# Editing a minibinder against a ubiquinone-pathway methyltransferase

The starting design was a 79-residue minibinder with β-strands and a helix, and it had no confidently predicted way of sitting on its target. That target was 3-demethylubiquinone-9 3-O-methyltransferase from Oscillatoriophycideae, possibly just one domain of it.

Target sequence: MKKNDLEFYDLSANQWWDKNAKIYALYYLNQPRFKFFDRYVPHWQGLKVLDVGCGGGFSCEFMAKRGAIIYGIDSSAKCIEVAQKHSGENSLDINYKIGIAESLPYENNTFDFVICVDVLEHVSDYRQVVSEIYRVLKPGGIFLYDTINRNFQSRFMMIWLMENLLRS

Starting design: MSELDEEEKISMESNGVKYEIGREKRGRVVVRARFDPEDESKESLKRILIDIVEIYAEHRNLNYEVEEEENEVDVYLWR

Predicted structure:
């Protein structure tokens, strides 16, 4: 995985919450993204959710405002610093960590829901990332992923885990 | 072999990709995705889907088989 695309997010960190910055286009993707996700997550209140590649916190804050217990992880220390500051200024209690997706610093079977936005195309070993995501998901937990093309158009994809169908 | 049991089928659509997840009448679970032929990202989306479902199958210790066509991917899963 080439790391130059992740450099854009890191270099944009100081402008993350600036409504006039190019990176802010990602903020506006949340409404249609969560309209789609809401069909499969009937309520967010009390769910433990991990946002892998959380950047400066757009999705994390969106979910926290809906009552979810949010964990965010990103490899960019600059992005995490911005995310922590912004959530603190808005009285949102979000559990941010600096880390890599290939080795998530969480226990097995911890999360009800894992979201991974525009990460899989940028990591050095995305198969390891997906394996770690399944490790930290609870049985029956939902993995949702999204990819974003170079024009900041979100391409939602979801894998439905059909636990009950597989038990026959 | 492609016919899914309507009572156990779940259909969804995301960004022009039409998913069906369900069970064949003979016991295999199928993840089926039909892609927009005009989508320039079609091949990347197919590869990501296949890899994610294969890793899921490996995580759950399931047998799997992938059938890939120009605008469709079917992944079959069974114990």
């Amino acid at each position: 995985m080439k790391k130059n695309d992740l450099e854009f997010y890191d270099l944009s960190a100081n402008q993350w919450w600036d409504k006039n910055a190019k990176i802010y286009a990602l903020y506006y993707l949340n409404q249609p993204r969560f309209k789609f996700f809401d069909r499969y997550v009937p309520h967010w209140q009390g769910l433990k959710v991990l946002d892998v590649g959380c950047g400066g916190g757009f999705s994390c804050e969106f979910m926290a405002k809906r009552g979810a217990i949010i964990y965010g992880i990103d490899s960019s220390a600059k992005c995490i610093e911005v995310a922590q500051k912004h959530s603190g200024e808005n009285s949102l209690d979000i559990n941010y960590k600096i880390g890599i997706a290939e080795s998530l610093p969480y226990e097995n079977n911890t999360f009800d829901f894992v979201i991974c936005v525009d990460v899989l195309e940028h990591v050095s070993d995305y198969r390891q990332v997906v394996s770690e995501i399944y490790r930290v998901l609870k049985p029956g937990g939902i993995f949702l992923y999204d990819t974003i093309n170079r024009n900041f158009q979100s391409r939602f994809m979801m894998i439905w885990l059909m636990e009950n169908l597989l038990r026959s | 072999m492609s016919e899914l049991d309507e009572e156990e089928k779940i259909s969804m659509e995301s960004n022009g990709v039409k998913y069906e997840i369900g069970r064949e009448k003979r016991g295999r679970v199928v993840v089926r995705a039909r892609f927009d032929p005009e989508d320039e990202s079609k091949e990347s989306l197919k590869r990501i889907l296949i890899d994610i479902v294969e890793i899921y199958a490996e995580h759950r210790n399931l047998n799997y088989e992938v059938e890939e066509e120009e605008n469709e991917v079917d992944v079959y899963l069974w114990r």

Nothing was measured in a lab: all structures and outcomes here were computed. Each variant was built on, and compared with, the best design up to that point, called the working design. Edited residues always belong to the binder.

## 1. Y56→F

This edit removed the hydroxyl from Y56, a helix residue with no reliable contacts in the unsettled starting design. With Y56→F in place, predicted binding fell. The pose remained uncertain, so contacts offered no explanation.

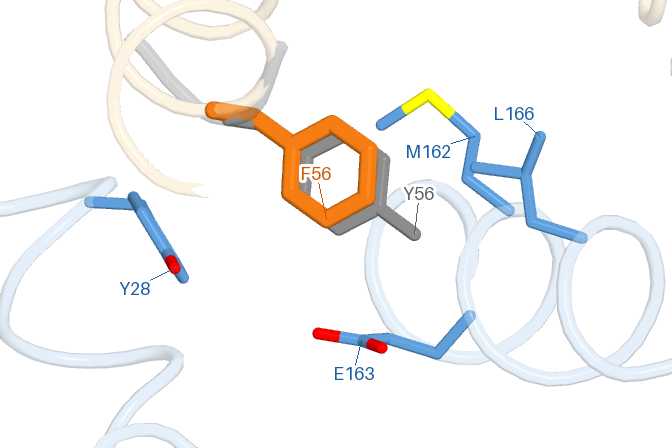
Y56→F with target Y28, M162, E163 and L166, the old binder laid onto the new pose (old side chain gray, new one orange, target residues blue). Each close-up shows one of several predicted models, with close polar atoms joined by dashes; the description keeps to bonds found in a majority of the models.

## 2. S41→G and D51→W

Loop residue S41 lost its side chain, and the helix's acidic D51 became a large aromatic. Neither had known partners. The variant's predicted affinity came out behind the working design's. It found no dependable pose, and the two effects could not be separated.

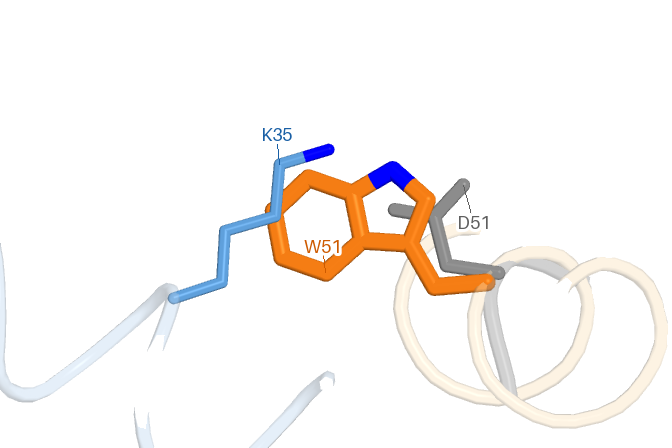
D51→W with target K35, the old binder laid onto the new pose.

## 3. D51→Y and R79→L

These edits replaced two charged residues without established contacts, D51 and the C-terminal R79, with uncharged ones. The variant's modelled grip on the target was looser than before. Its placement was still too uncertain to suggest why.

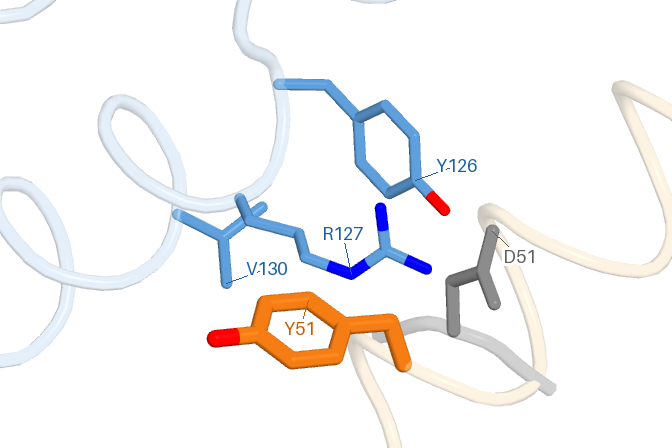
D51→Y with target Y126, R127 and V130.

## 4. D51→E

Here D51, still without defined partners, kept its charge and grew by one methylene. D51→E made predicted binding weaker. No trustworthy pose emerged, but keeping the charge was evidently not enough to match aspartate.

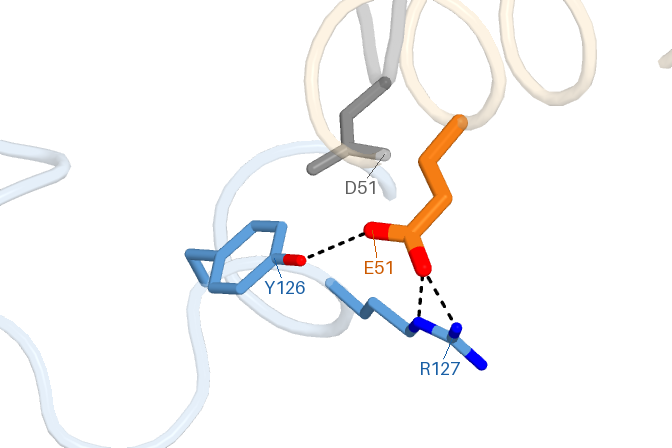
D51→E with target Y126 and R127.

## 5. I52→Y and Y56→H

On neighbouring helix turns, I52 became a bulkier aromatic and Y56 a smaller, more polar one. Neither had a settled place against the target. The computed outcome was a less stable complex. The binder again failed to dock convincingly, leaving the cause open and the starting sequence as the working design.

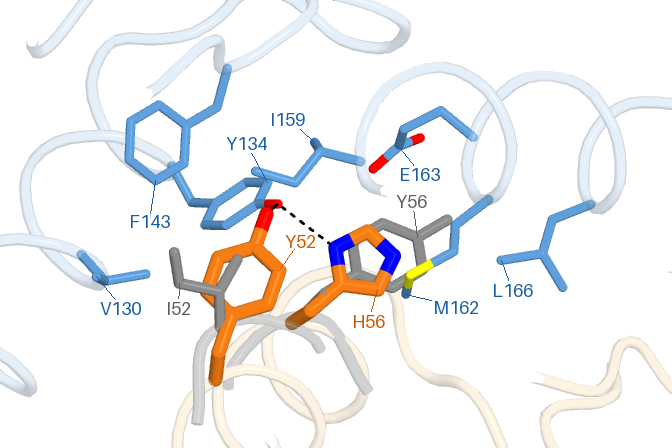
I52→Y and Y56→H with target residues including V130, Y134, F143 and E163.

## 6. L49→F and I52→V

In the helix, L49 became aromatic and I52 lost a methyl group; their earlier contacts were unknown. The pair left the binder's predicted hold on the target far tighter.

A confident pose appeared. F49 lay against the target's strand residue M157. V52 nestled among target V130, F143, Y145 and I159, and its backbone hydrogen-bonded to target Y134. Plausibly, valine fitted this hydrophobic cluster while phenylalanine covered the nearby methionine, though neither edit could be credited alone. Both were carried forward in the new working design.

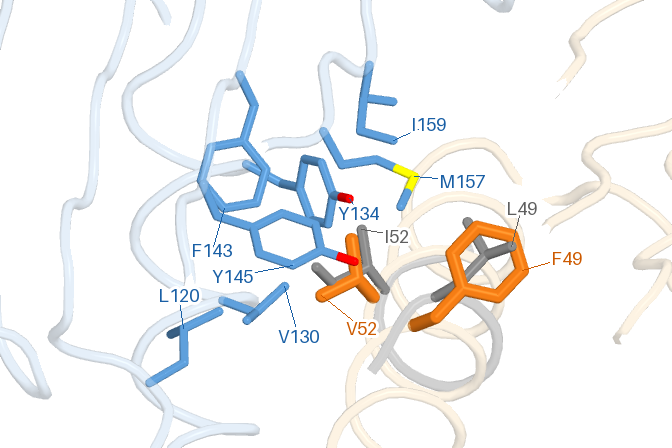
L49→F and I52→V with target residues including V130, Y134, F143, Y145, M157 and I159.

## 7. Y56→E

In the working design, Y56 rested against target Y134, I159 and L166 and hydrogen-bonded to target E163. This edit exchanged its ring for an acid. With Y56→E in place, predicted binding fell sharply.

The model could no longer place the binder reliably. Losing the ring probably cost hydrophobic packing, and a negative charge near E163 may have added repulsion.

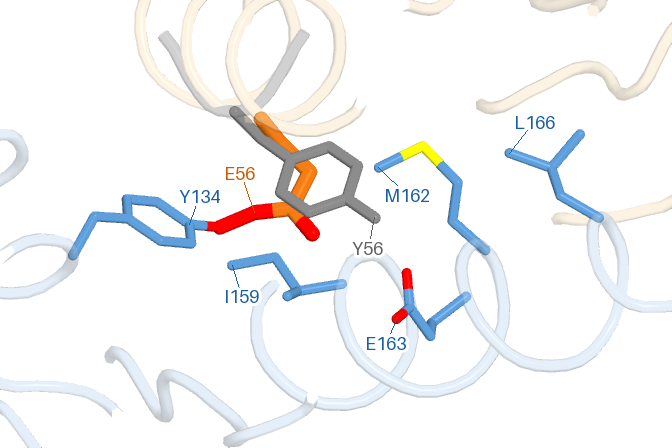
Y56→E with target Y134, I159, M162, E163 and L166.

## 8. I48→F

Helix residue I48, which touched target E121, Y126 and Y145, was enlarged to phenylalanine. The variant's predicted affinity came out far behind the working design's.

F48 kept both tyrosines and traded E121 for L120. However, binder L45 lost target T147, and binder V52 lost target F143 and Y145. The ring seemed too bulky to let the neighbouring helix turns seat properly.

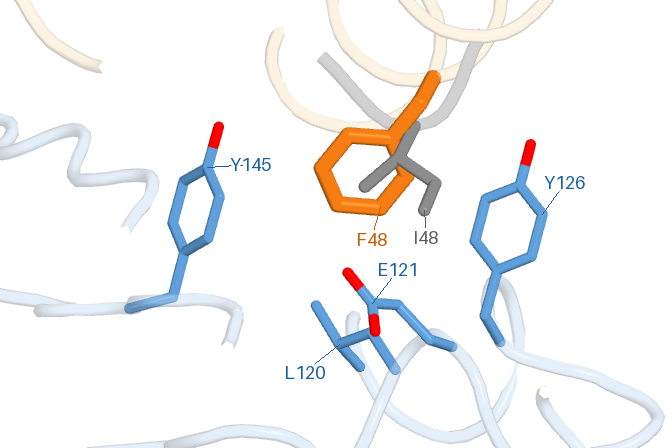
I48→F with target L120, E121, Y126 and Y145.

## 9. R23→Y

R23, on the second strand, hydrogen-bonded to target S168 and the backbone of target L165 before being replaced by tyrosine. The variant's modelled grip was much looser than before.

Y23 leaned on L165 and bonded to the backbones of L165 and L166, but not to S168. Elsewhere, binder V29 and S41 gained contacts, while binder E8, L45 and I48 lost target L165, T147 and Y126, respectively. Accommodating a rigid ring in place of flexible arginine may have disturbed packing as far away as the helix.

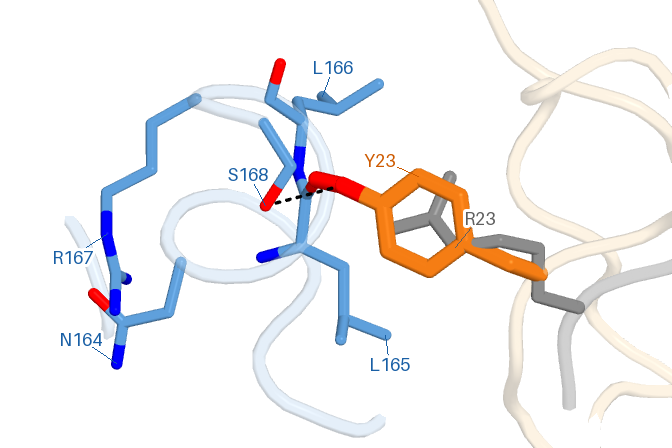
R23→Y with target residues N164 through S168.

## 10. I21→F and V29→A

I21, on the second strand, only grazed target M158, L161 and L165, while V29, on the third, packed against target L165 and L166. The first was enlarged and the second trimmed. Together they made predicted binding weaker.

F21 settled against target M157, L161 and M162, and binder N15 and I48 picked up contacts, but A29 merely brushed L166. The lost valine packing may have outweighed the gains, although neither edit was tested alone.

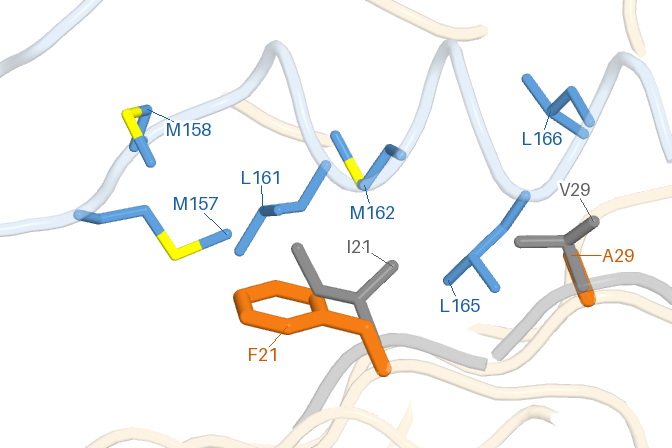
I21→F and V29→A with target M157, M158, L161, M162, L165 and L166.

## 11. M12→V and Y56→L

M12, on the first strand, reached target F36 and M158; Y56 had its contacts with target Y134, I159, L166 and E163. Both became shorter, branched hydrophobes. The computed outcome was a greatly destabilized complex.

No reliable pose survived. Valine lacks methionine's reach, and leucine lacks tyrosine's ring and hydroxyl, so either edit or both could have been responsible.

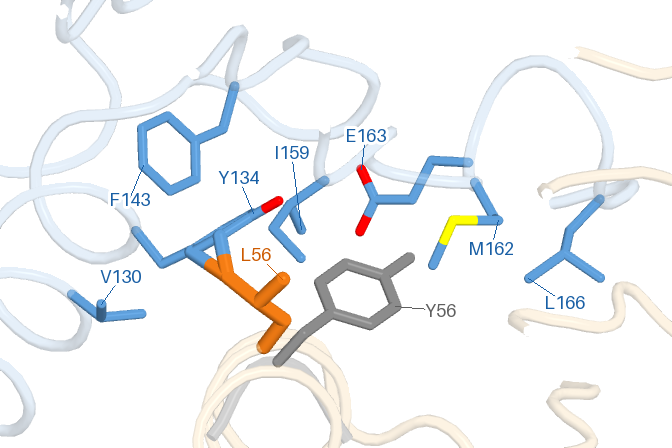
Y56→L with target residues including Y134, I159, E163 and L166.

## 12. D51→E and V52→A

D51 packed against target Y126 and R127, hydrogen-bonding to the first and forming a salt bridge with the second. V52 sat in the target's cluster of V130, F143, Y145 and I159. Lengthening the acid and shrinking the valine left the predicted hold far looser.

The docking became uncertain. Alanine may have underfilled the cluster, but D51→E had also been unfavorable alone in the starting design, so both remained suspects.

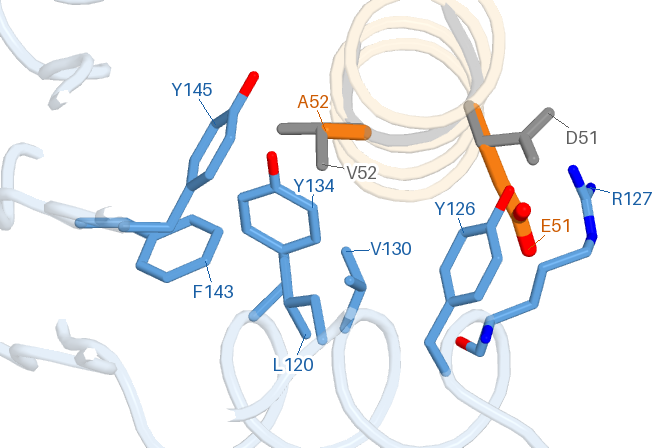
D51→E and V52→A with target residues including Y126, R127, V130, F143 and Y145, the variant laid onto the earlier design's pose.

## 13. Y56→S

Serine retained a hydroxyl but removed the ring that had touched target Y134, I159 and L166, and with it the reach to target E163. With Y56→S in place, predicted binding fell.

S56 packed against and hydrogen-bonded to target Y134 and W160. The binder's strands gained contacts with target F156, M157 and M158, but binder S14 lost its packing and hydrogen bond with F156, and binder E8 lost target L165. A small, neutral side chain seemed more tolerable than glutamate, without replacing the ring.

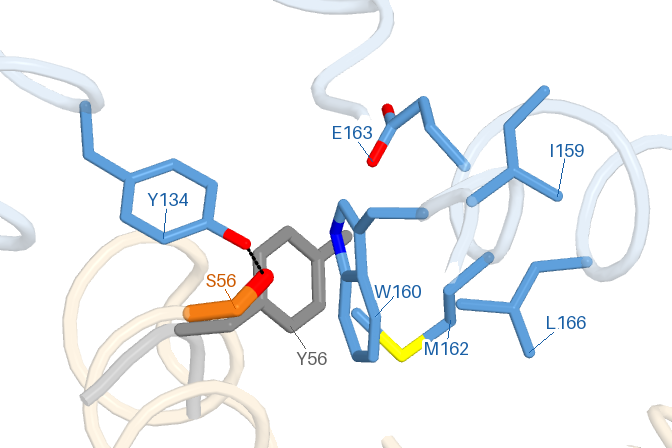
Y56→S with target residues including Y134, I159, W160 and E163.

## 14. I10→E

I10, on the first strand, lay against the target's helix residue Y40, and this edit made it acidic. The variant's predicted affinity came out well behind the working design's, a large loss.

E10 touched the target's loop residue W160 instead. A carboxylate was probably a poor substitute for a hydrocarbon side chain against Y40's ring.

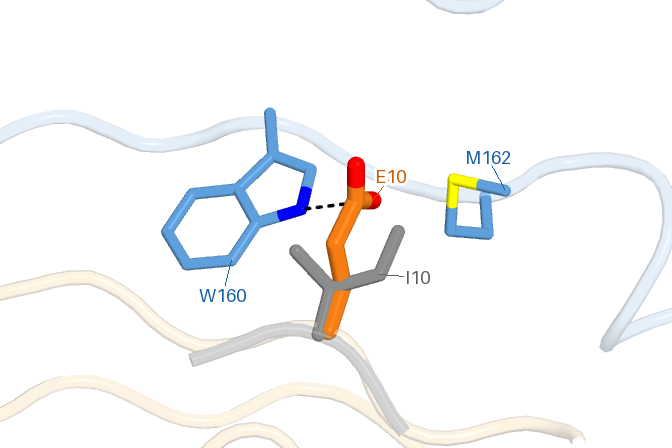
I10→E with target W160 and M162, the old binder laid onto the new pose.

## 15. L45→I and I48→F

In the helix, L45 touched target T147 and R155, and I48 touched target E121, Y126 and Y145. One became β-branched and the other aromatic. The variant's modelled grip was far looser than before.

The binder shifted. I45 had no lasting target contact, while F48 again met L120, Y126 and Y145. Binder I21 gained target L165, but binder E8 lost it and binder S14 let go of target F156. I48→F alone had already caused a large drop, so L45→I offered no evident rescue.

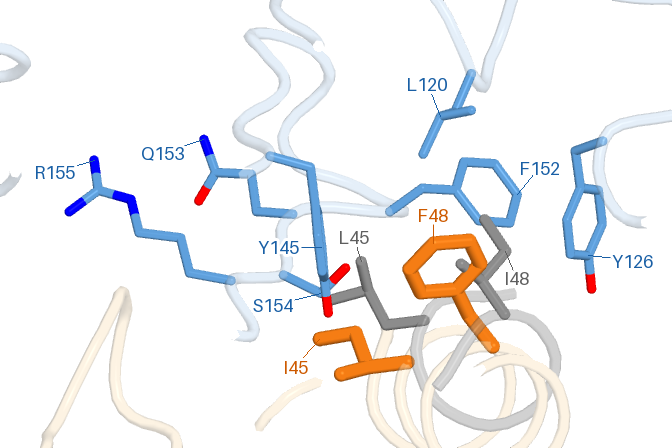
L45→I and I48→F with target residues including L120, Y126, Y145 and R155.

## 16. I55→L

Helix residue I55 packed against target R127, V130, S131 and Y134, all helical too. Leucine kept the size and moved the branch point outward. I55→L made predicted binding stronger.

L55 retained R127, V130 and Y134 and gave up S131, so added contacts did not explain the gain. Leucine's shape, or its greater preference for helices, may have helped. The edit joined L49→F and I52→V in the working design.

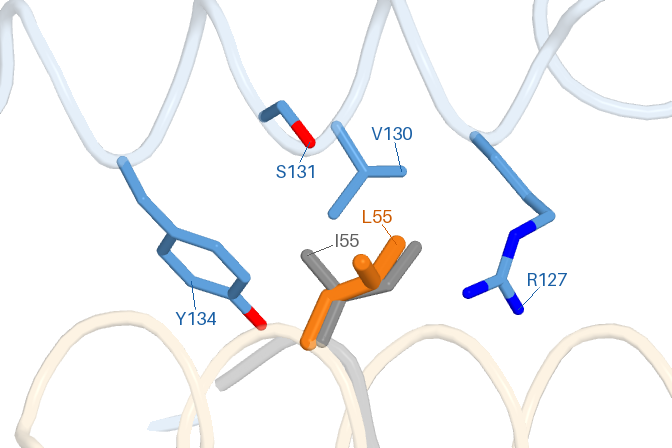
I55→L with target R127, V130, S131 and Y134.

## 17. S14→I and R47→L

S14, on the first strand, touched target F156 and hydrogen-bonded to its backbone, whereas helix residue R47 only skimmed target Y126. Both became hydrophobic. The computed outcome was a less stable complex.

I14 packed against target F36 and F156 without the hydrogen bond, and L47 still hardly reached Y126. Binder S11 lost its backbone hydrogen bond to target Y40, and binder N15 and V17 lost target R155. That pattern pointed toward the serine's removal, though the edit was not isolated.

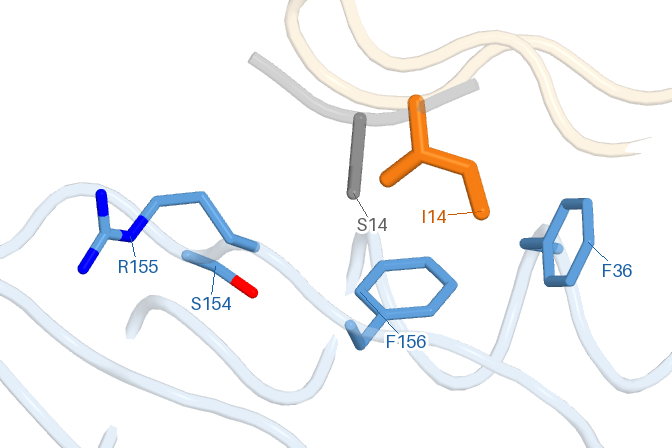
S14→I with target F36, S154, R155 and F156.

## 18. M12→F and F49→G

M12 now lay against target F36, F156 and M158, and F49 against target M157. Making the first aromatic and removing the second's side chain left the predicted hold far looser.

The pose lost its definition. Glycine offers no side chain to pack and tends to destabilize helices, while phenylalanine may have fitted less readily than flexible methionine. Their shares of the loss were unknown.

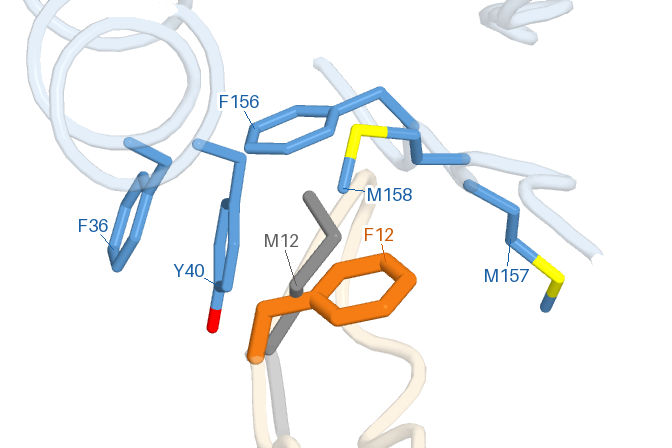
M12→F with target F36, Y40, F156, M157 and M158, the variant laid onto the earlier design's pose.

## The final design and what the target wants

The best design overall was variant 16, carrying L49→F, I52→V and I55→L. It had a confident interface and was predicted to bind far better than the start.

Final design: MSELDEEEKISMESNGVKYEIGREKRGRVVVRARFDPEDESKESLKRIFIDVVELYAEHRNLNYEVEEEENEVDVYLWR

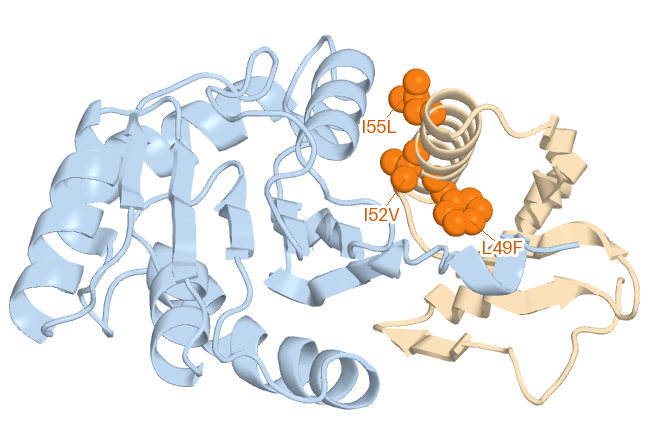
The final complex, with the target pale blue, the binder pale orange and the side chains that differ from the start as orange spheres.

The predictions favored a binder helix with closely sized hydrophobic side chains: I48 against target L120, Y126 and Y145; V52 among target V130, F143, Y145 and I159; and L55 against target R127, V130 and Y134. F49, introduced together with V52, covered target M157. Tyrosine beat every replacement tried at binder position 56, where it finally packed against target Y134 and L161. The short acid D51 paired with target R127.

On the binder's strands, the predictions favored hydrophobic I10 against target Y40 and arginine over tyrosine at position 23. Paired edits also supported, less directly, flexible M12 by target F36, F156 and M158, small polar S14 at target F156's backbone, and V29 by target L165. Salt bridges from binder D39, E40 and R60 to target R155, R150 and E163, respectively, were modelled but never probed by edits.

The changes the predictions most clearly disfavored were an acid at binder position 10 or 56, phenylalanine at 48 and tyrosine at 23. New contacts from a larger ring repeatedly failed to improve predicted binding, so the safer choice was a side chain that fitted while preserving its neighbours' contacts.